# Editing a minibinder against a bacterial NADH pyrophosphatase

Target, NADH pyrophosphatase: MGDYIKWIRDRVGSDAIILNFSVACIMNENGEILLQKRSDKEDIWGLPGGAVEIGESIEDAVIREVKEETGLNVEVDYFIGVYSKYFHTYPNGDRSQSICHLFKCSMLNGELLIDNKETFDLKFFDKNNIPKLFIQQHTDMLNDFLQDKRGVFR

Starting binder: QVDSIEDLTYDQVMNIFGEAAIQLAKQGKNKFAFGEDNNYNEDEFFKAFLEELKKVVGNVSEEEAKELFEKYVEYYYALYRWYSHHQ

This is the structural model for those sequences.
């Protein structure tokens, strides 16, 4: 099923639900972190990732989402942690508890792809020059990765 | 309760936007549809934001509220793009 969020929203409306996402930290040879620009107007970035679909493991989801959003084929090196007590009310009134599963991934091949719909730019950032991220959940995840933390549960 | 706008956390600001979105939905003014490119009427969204902001920061001017709204509203729309485009 390739669109679980739409499927469940058609059945429950805007009620609060639990959603699962998989998210990737990807580094180049210089130790820089890949971020995805999430605004066409402001310098606002995020980690690549997206919703886990029915039939996928959290590992399957991160590999698929990175390919779709960035054009990169990646493999998972290790699991960093789970970030589970985050709540969002979206502009359309939908509500969720967001659970993110964070992985360190390595680039295998592929070329960066900018689609100007989900991804407005893709750039590797020096760890000392990280831009503002669009939500706190991604900020918390990236900060833990940069501190070499593993086995995080929050 | 927070003494001033400067003391608000990012999550508190996003929650205020969320409460404003719920307020507009209850009034039948929600222009966002799942999977579509939509916008609120910005004047109406700002009014709802100001009302909700005053519940958290009791003494806030309209000018201060407008500055905060303009500083963070694109973060709130980026949250929607994350949610609506990952389905």

All structures and binding outcomes below were predicted by computation, and none was measured.

## The interface rim

The first round applied Asn30Tyr/Gln87Asn to the starting binder, the initial reference. Asn30 had packed against target Asn92 and hydrogen-bonded to its backbone, while Gln87 lay against target Ile5. Computed binding went down. Tyr30 only grazed target Pro91, and Asn87 hydrogen-bonded to target Glu69 and Glu118 instead, apparently too little to offset the lost contacts.

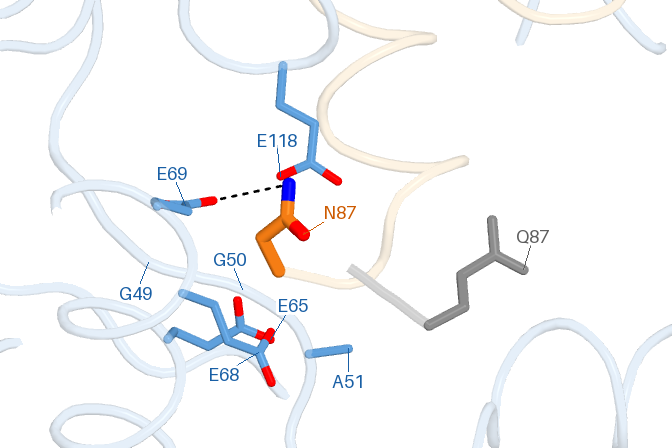
Gln87Asn near target Glu69 and Glu118, with the old side chain gray, the new one orange and target residues blue. Only one of the repeated predictions is pictured each time, with dashes for its possible hydrogen bonds; the description keeps to bonds found in a majority of the models.

Asp11Thr/Gly18His changed an aspartate resting on target Gln136 and a glycine that brushed target Thr89. Computed binding dropped sharply. His18 reached target His88 and Thr89, but Thr11 barely met Gln136, and binder Tyr76 lost its hydrogen bond to the target's Tyr90 backbone. The added bulk at position 18 may have displaced its neighbors.

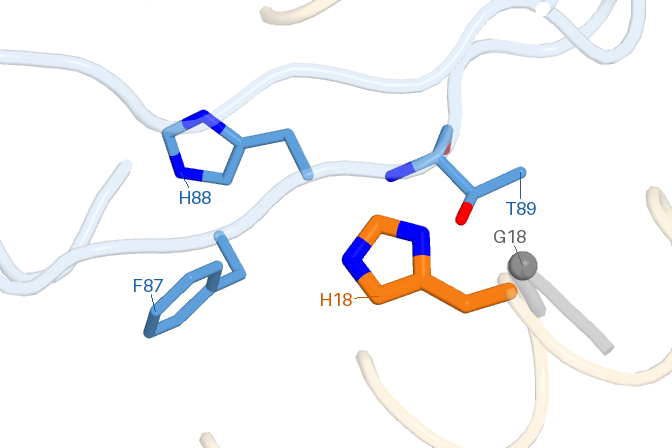
Gly18His beside target Phe87, His88 and Thr89.

## The third helix and the target's Phe134 patch

In Ile5Val/Tyr75Lys, the binder's Ile5 had no stable contact, whereas Tyr75 covered target Ile44, Lys132 and Phe134. Computed binding fell. Val5 stayed clear of the target and Lys75 kept the same partners, so the contacts did not explain the decline, though a positive charge near Lys132 may have been unfavorable.

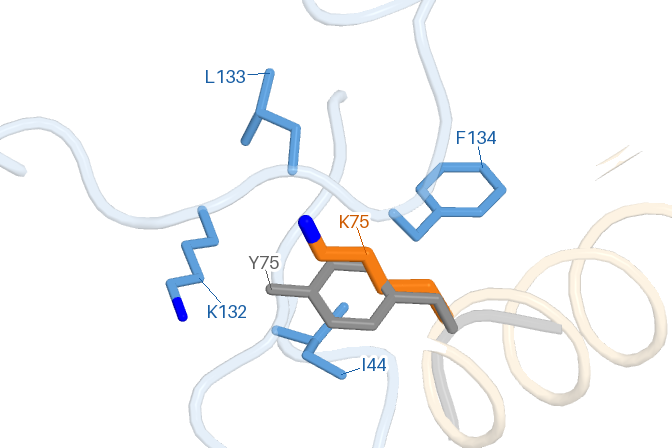
Tyr75Lys with target Ile44, Lys132 and Phe134.

Tyr75Thr/Leu79Tyr altered the same tyrosine and a leucine seated among target His88, Tyr90 and Ile135. Computed binding went far down, and no reliable pose emerged. A tyrosine may have been too large for the leucine's site, but either edit could have been responsible.

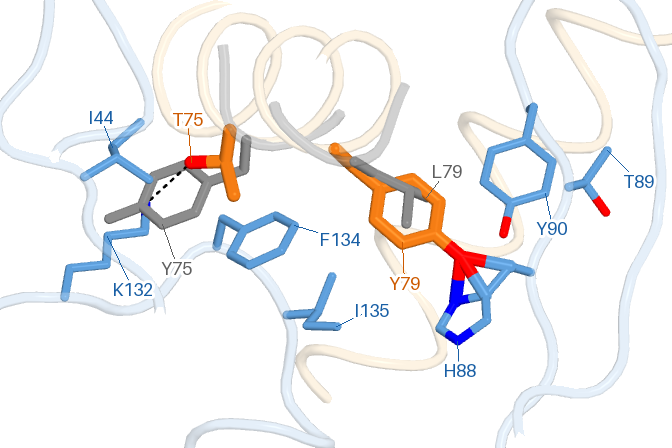
Tyr75Thr/Leu79Tyr with target Ile44, His88, Tyr90, Phe134 and Ile135.

Ala25Ile/Tyr75Ser paired another replacement of that tyrosine with one at an alanine lacking steady contact. Computed binding went up, and this design became the reference. Ile25 packed against target Asn92, and Ser75 touched only Phe134. Binder Lys71 and Tyr72 engaged target Lys132, and binder Glu19 formed a salt bridge with target Arg95. A smaller residue at 75 may have let the helix settle while isoleucine added packing.

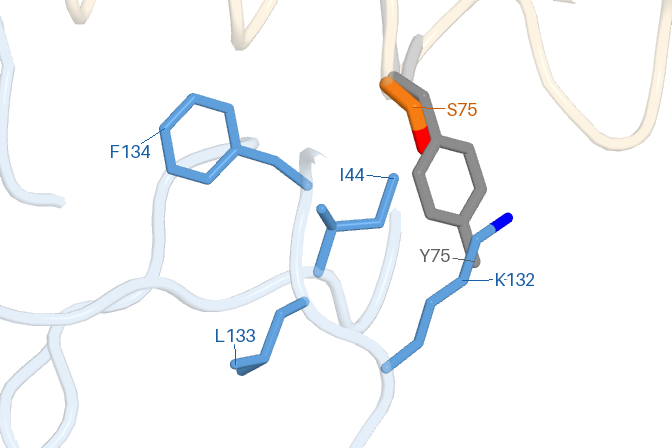
Tyr75Ser with target Ile44, Lys132 and Phe134.

## The loops around target Lys41 and Pro91

Next came Ile25Asn/Glu74Gln. Ile25 had rested on target Asn92, while Glu74 hydrogen-bonded to target Ser39 and formed a salt bridge with Lys41. A large fall in computed binding followed. Asn25 hydrogen-bonded to the target's Pro91 backbone, Gln74 retained only target Glu42, and binder Phe32 and Phe34 lost contacts. Either the lost nonpolar packing or the lost charge could have mattered.

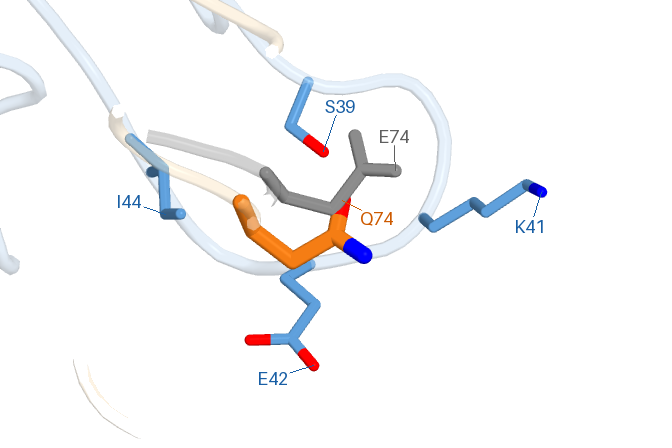
Glu74Gln with target Ser39, Lys41 and Glu42.

Ile22Leu/Leu79Ala involved an isoleucine on target Thr89 and Gly93 and the leucine, which now also touched Phe134. Computed binding declined. Leu22 kept Thr89, and Ala79 reached only Phe134, probably leaving a hydrophobic space underfilled.

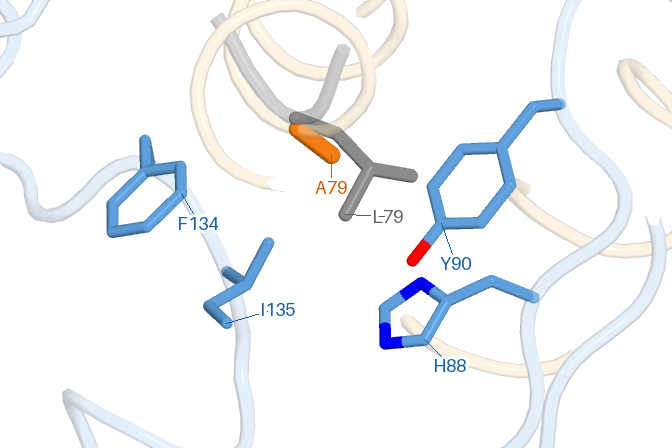
Leu79Ala among target His88, Tyr90, Phe134 and Ile135.

Before Tyr76Arg/Ala78Ser, Tyr76 lay on target Pro91 and hydrogen-bonded to the Thr89 and Tyr90 backbone, and Ala78 sat against target Arg38 and Phe134. Computed binding went down steeply, leaving no dependable pose. Both edits put more polar groups into packed positions, a plausible cause.

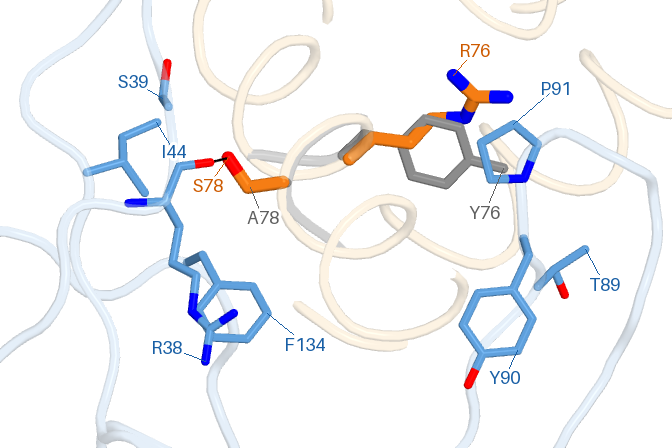
Tyr76Arg/Ala78Ser with target Arg38, Thr89, Tyr90, Pro91 and Phe134.

Phe34Glu/Tyr80Ile replaced rings that had packed on target Ile5 and Lys6, and on target Pro91 and Asn92, respectively. The result was much lower computed binding. Glu34 made no lasting contact, Ile80 touched Tyr90 and Pro91, and binder Glu74 lost its salt bridge. Broad aromatic faces may have suited these surfaces better.

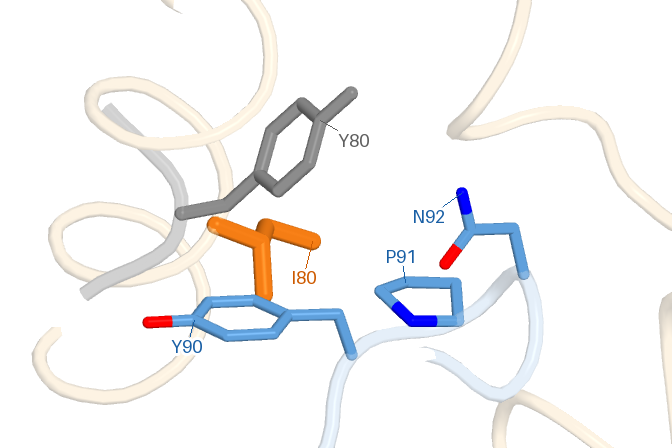
Tyr80Ile beside target Tyr90, Pro91 and Asn92.

In Phe32Lys/Arg81Trp, Phe32 had covered target Pro91 and Asn92, while Arg81 packed on target Phe120 and hydrogen-bonded to the Arg38 backbone. Computed binding decreased. Lys32 lost steady contact, and Trp81 kept Phe120 without the hydrogen bond. Either loss could account for the result.

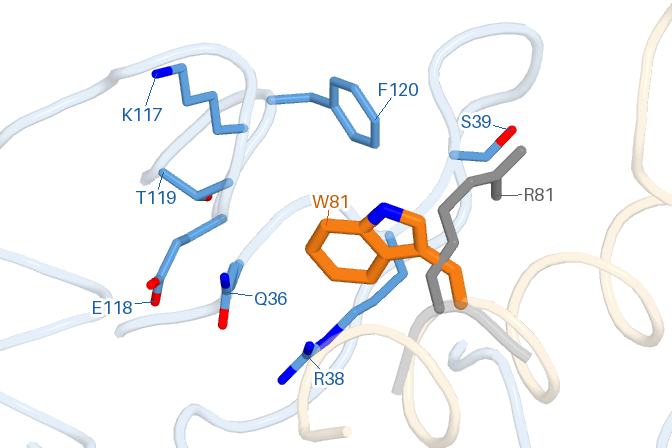
Arg81Trp near target Arg38 and Phe120.

## The pocket by target His88 and the Gln136 edge

Tyr77Asp/Leu79Glu changed a tyrosine that skimmed target Pro91 and the leucine between target His88, Tyr90, Phe134 and Ile135. Computed binding fell heavily, and the pose could not be predicted with confidence. Burying a carboxylate among mostly nonpolar residues was probably costly.

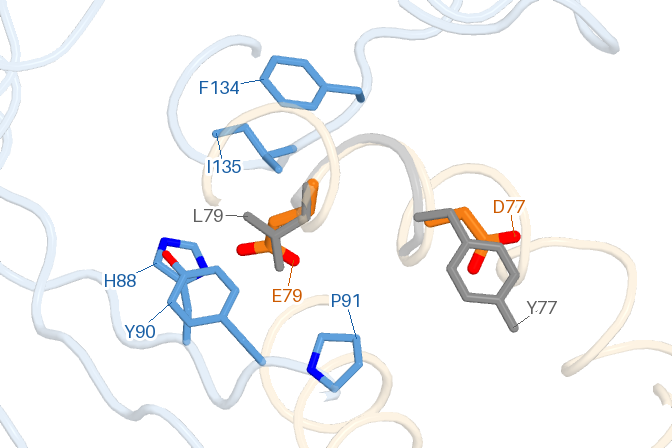
Tyr77Asp/Leu79Glu with target His88, Tyr90, Pro91, Phe134 and Ile135.

Phe32Trp/Leu79Glu repeated that leucine edit and enlarged the ring on target Pro91 and Asn92. Computed binding again went far down. Trp32 held no stable contact, and Glu79 hydrogen-bonded to His88 and touched Ile135 but left Tyr90 and Phe134. The polar bond apparently did not make up for the missing packing.

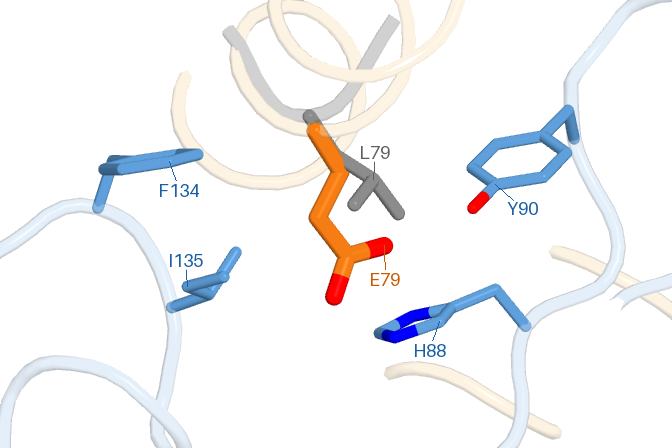
Leu79Glu among target His88, Tyr90, Phe134 and Ile135.

The following round tested Tyr10Gln/Ala33Lys. Tyr10 had packed along target Phe134, Ile135 and Gln136 and hydrogen-bonded to the Phe134 backbone, while Ala33 had no steady partner. Computed binding rose, making this the new reference. Gln10 hydrogen-bonded to target Thr139 and the backbone of Leu133, Phe134 and Gln136, and Lys33 remained unengaged. An amide, which both donates and accepts hydrogen bonds, plausibly suited this exposed backbone, although the edits were not tested separately.

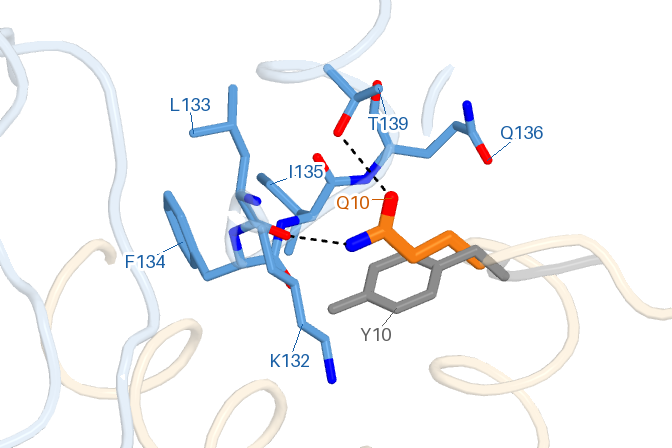
Tyr10Gln with target Leu133, Phe134, Gln136 and Thr139.

Leu79Thr/Tyr80Arg altered the pocket leucine and its neighbor, which lay across target Tyr90, Pro91 and Asn92. Computed binding sank substantially. Thr79 kept only Tyr90 and Phe134, Arg80 kept only Pro91, and binder Gln10 lost some hydrogen bonds. Reduced hydrophobic coverage was the likely cause.

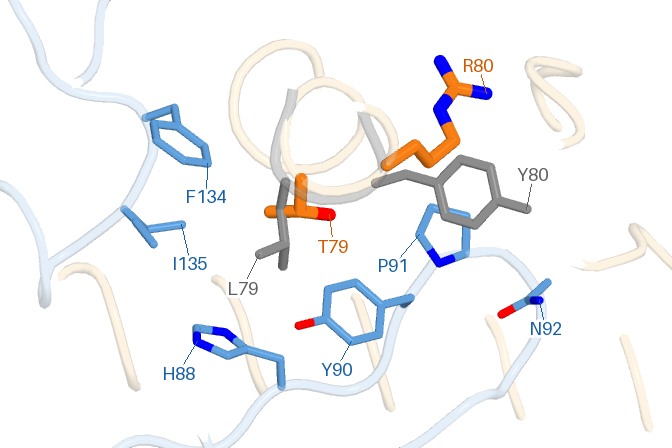
Leu79Thr/Tyr80Arg with target His88, Tyr90, Pro91, Asn92 and Phe134.

In Thr9Ile/Asp11Ser, Thr9 had just reached target Gln136 and Asp11 had packed against it. Computed binding was essentially unchanged, and the reference was kept. Neither new residue held a contact, and binder Gln10 lost its bonds to the target's Leu133 and Phe134 backbone. This edge seemed tolerant, which pointed to Gly18His as the costlier part of Asp11Thr/Gly18His.

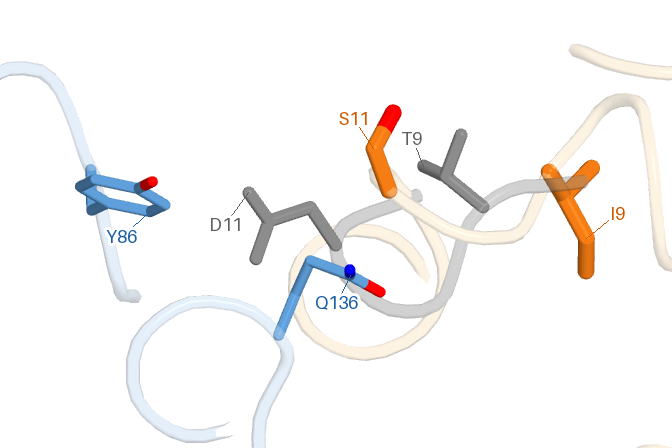
Thr9Ile/Asp11Ser near target Tyr86 and Gln136.

Glu74Gln/Tyr76Phe removed the charge paired with target Lys41 and the hydroxyl of the tyrosine bonded to the target's Thr89 and Tyr90 backbone. Computed binding held about level, so the reference stayed. Gln74 still packed on Lys41 and Glu42, and Phe76 on Tyr90 and Pro91. The lost polar bonds thus appeared dispensable, suggesting that Ile25Asn had driven the fall with Ile25Asn/Glu74Gln.

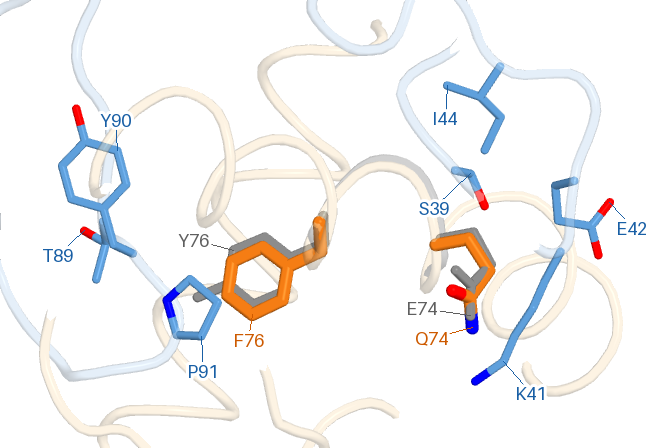
Glu74Gln/Tyr76Phe with target Ser39, Lys41, Thr89, Tyr90 and Pro91.

## The resulting interface

The best design carried Tyr10Gln/Ala25Ile/Ala33Lys/Tyr75Ser. Its interface was predicted with confidence, and its computed binding was far above that of the starting binder.

Final binder: QVDSIEDLTQDQVMNIFGEAAIQLIKQGKNKFKFGEDNNYNEDEFFKAFLEELKKVVGNVSEEEAKELFEKYVESYYALYRWYSHHQ

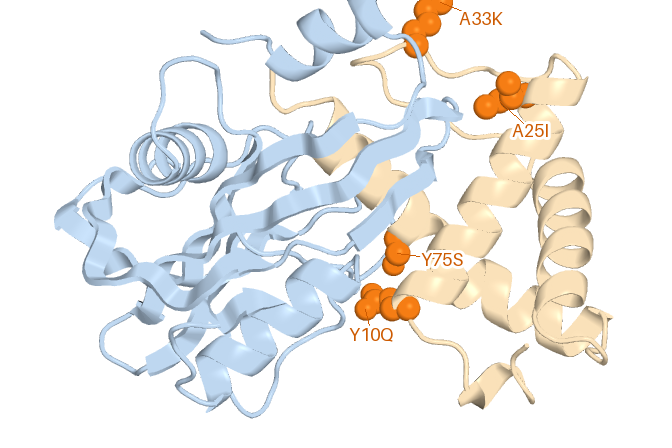
The final complex, with the target pale blue, the binder pale orange and side chains that differ from the start as orange spheres.

The predictions favored a nonpolar core on the binder's third helix, with the caveat that edits were always paired. Leucine suited position 79, between target His88, Tyr90, Phe134 and Ile135, and every round that made it smaller, larger or charged lowered computed binding. Aromatic rings at 76 and 80 covered target Tyr90 and Pro91, with phenylalanine apparently sufficient at 76. Trp82, against target Phe21, Val23 and His138, and Tyr83, hydrogen-bonded to target Arg9 and Asp94, also made extensive contacts but were never edited.

Around that core, the predictions favored isoleucine at 25 and phenylalanine at 32 on the target's Pro91–Asn92 loop, phenylalanine at 34, serine at 75, arginine at 81 and glutamine at 10 beside the target's Leu133–Gln136 backbone. Positions 9, 11 and 74 appeared more permissive. The changes to avoid were added bulk at 18, charges in place of the leucine or the packed rings, and trading nonpolar packing for an isolated hydrogen bond.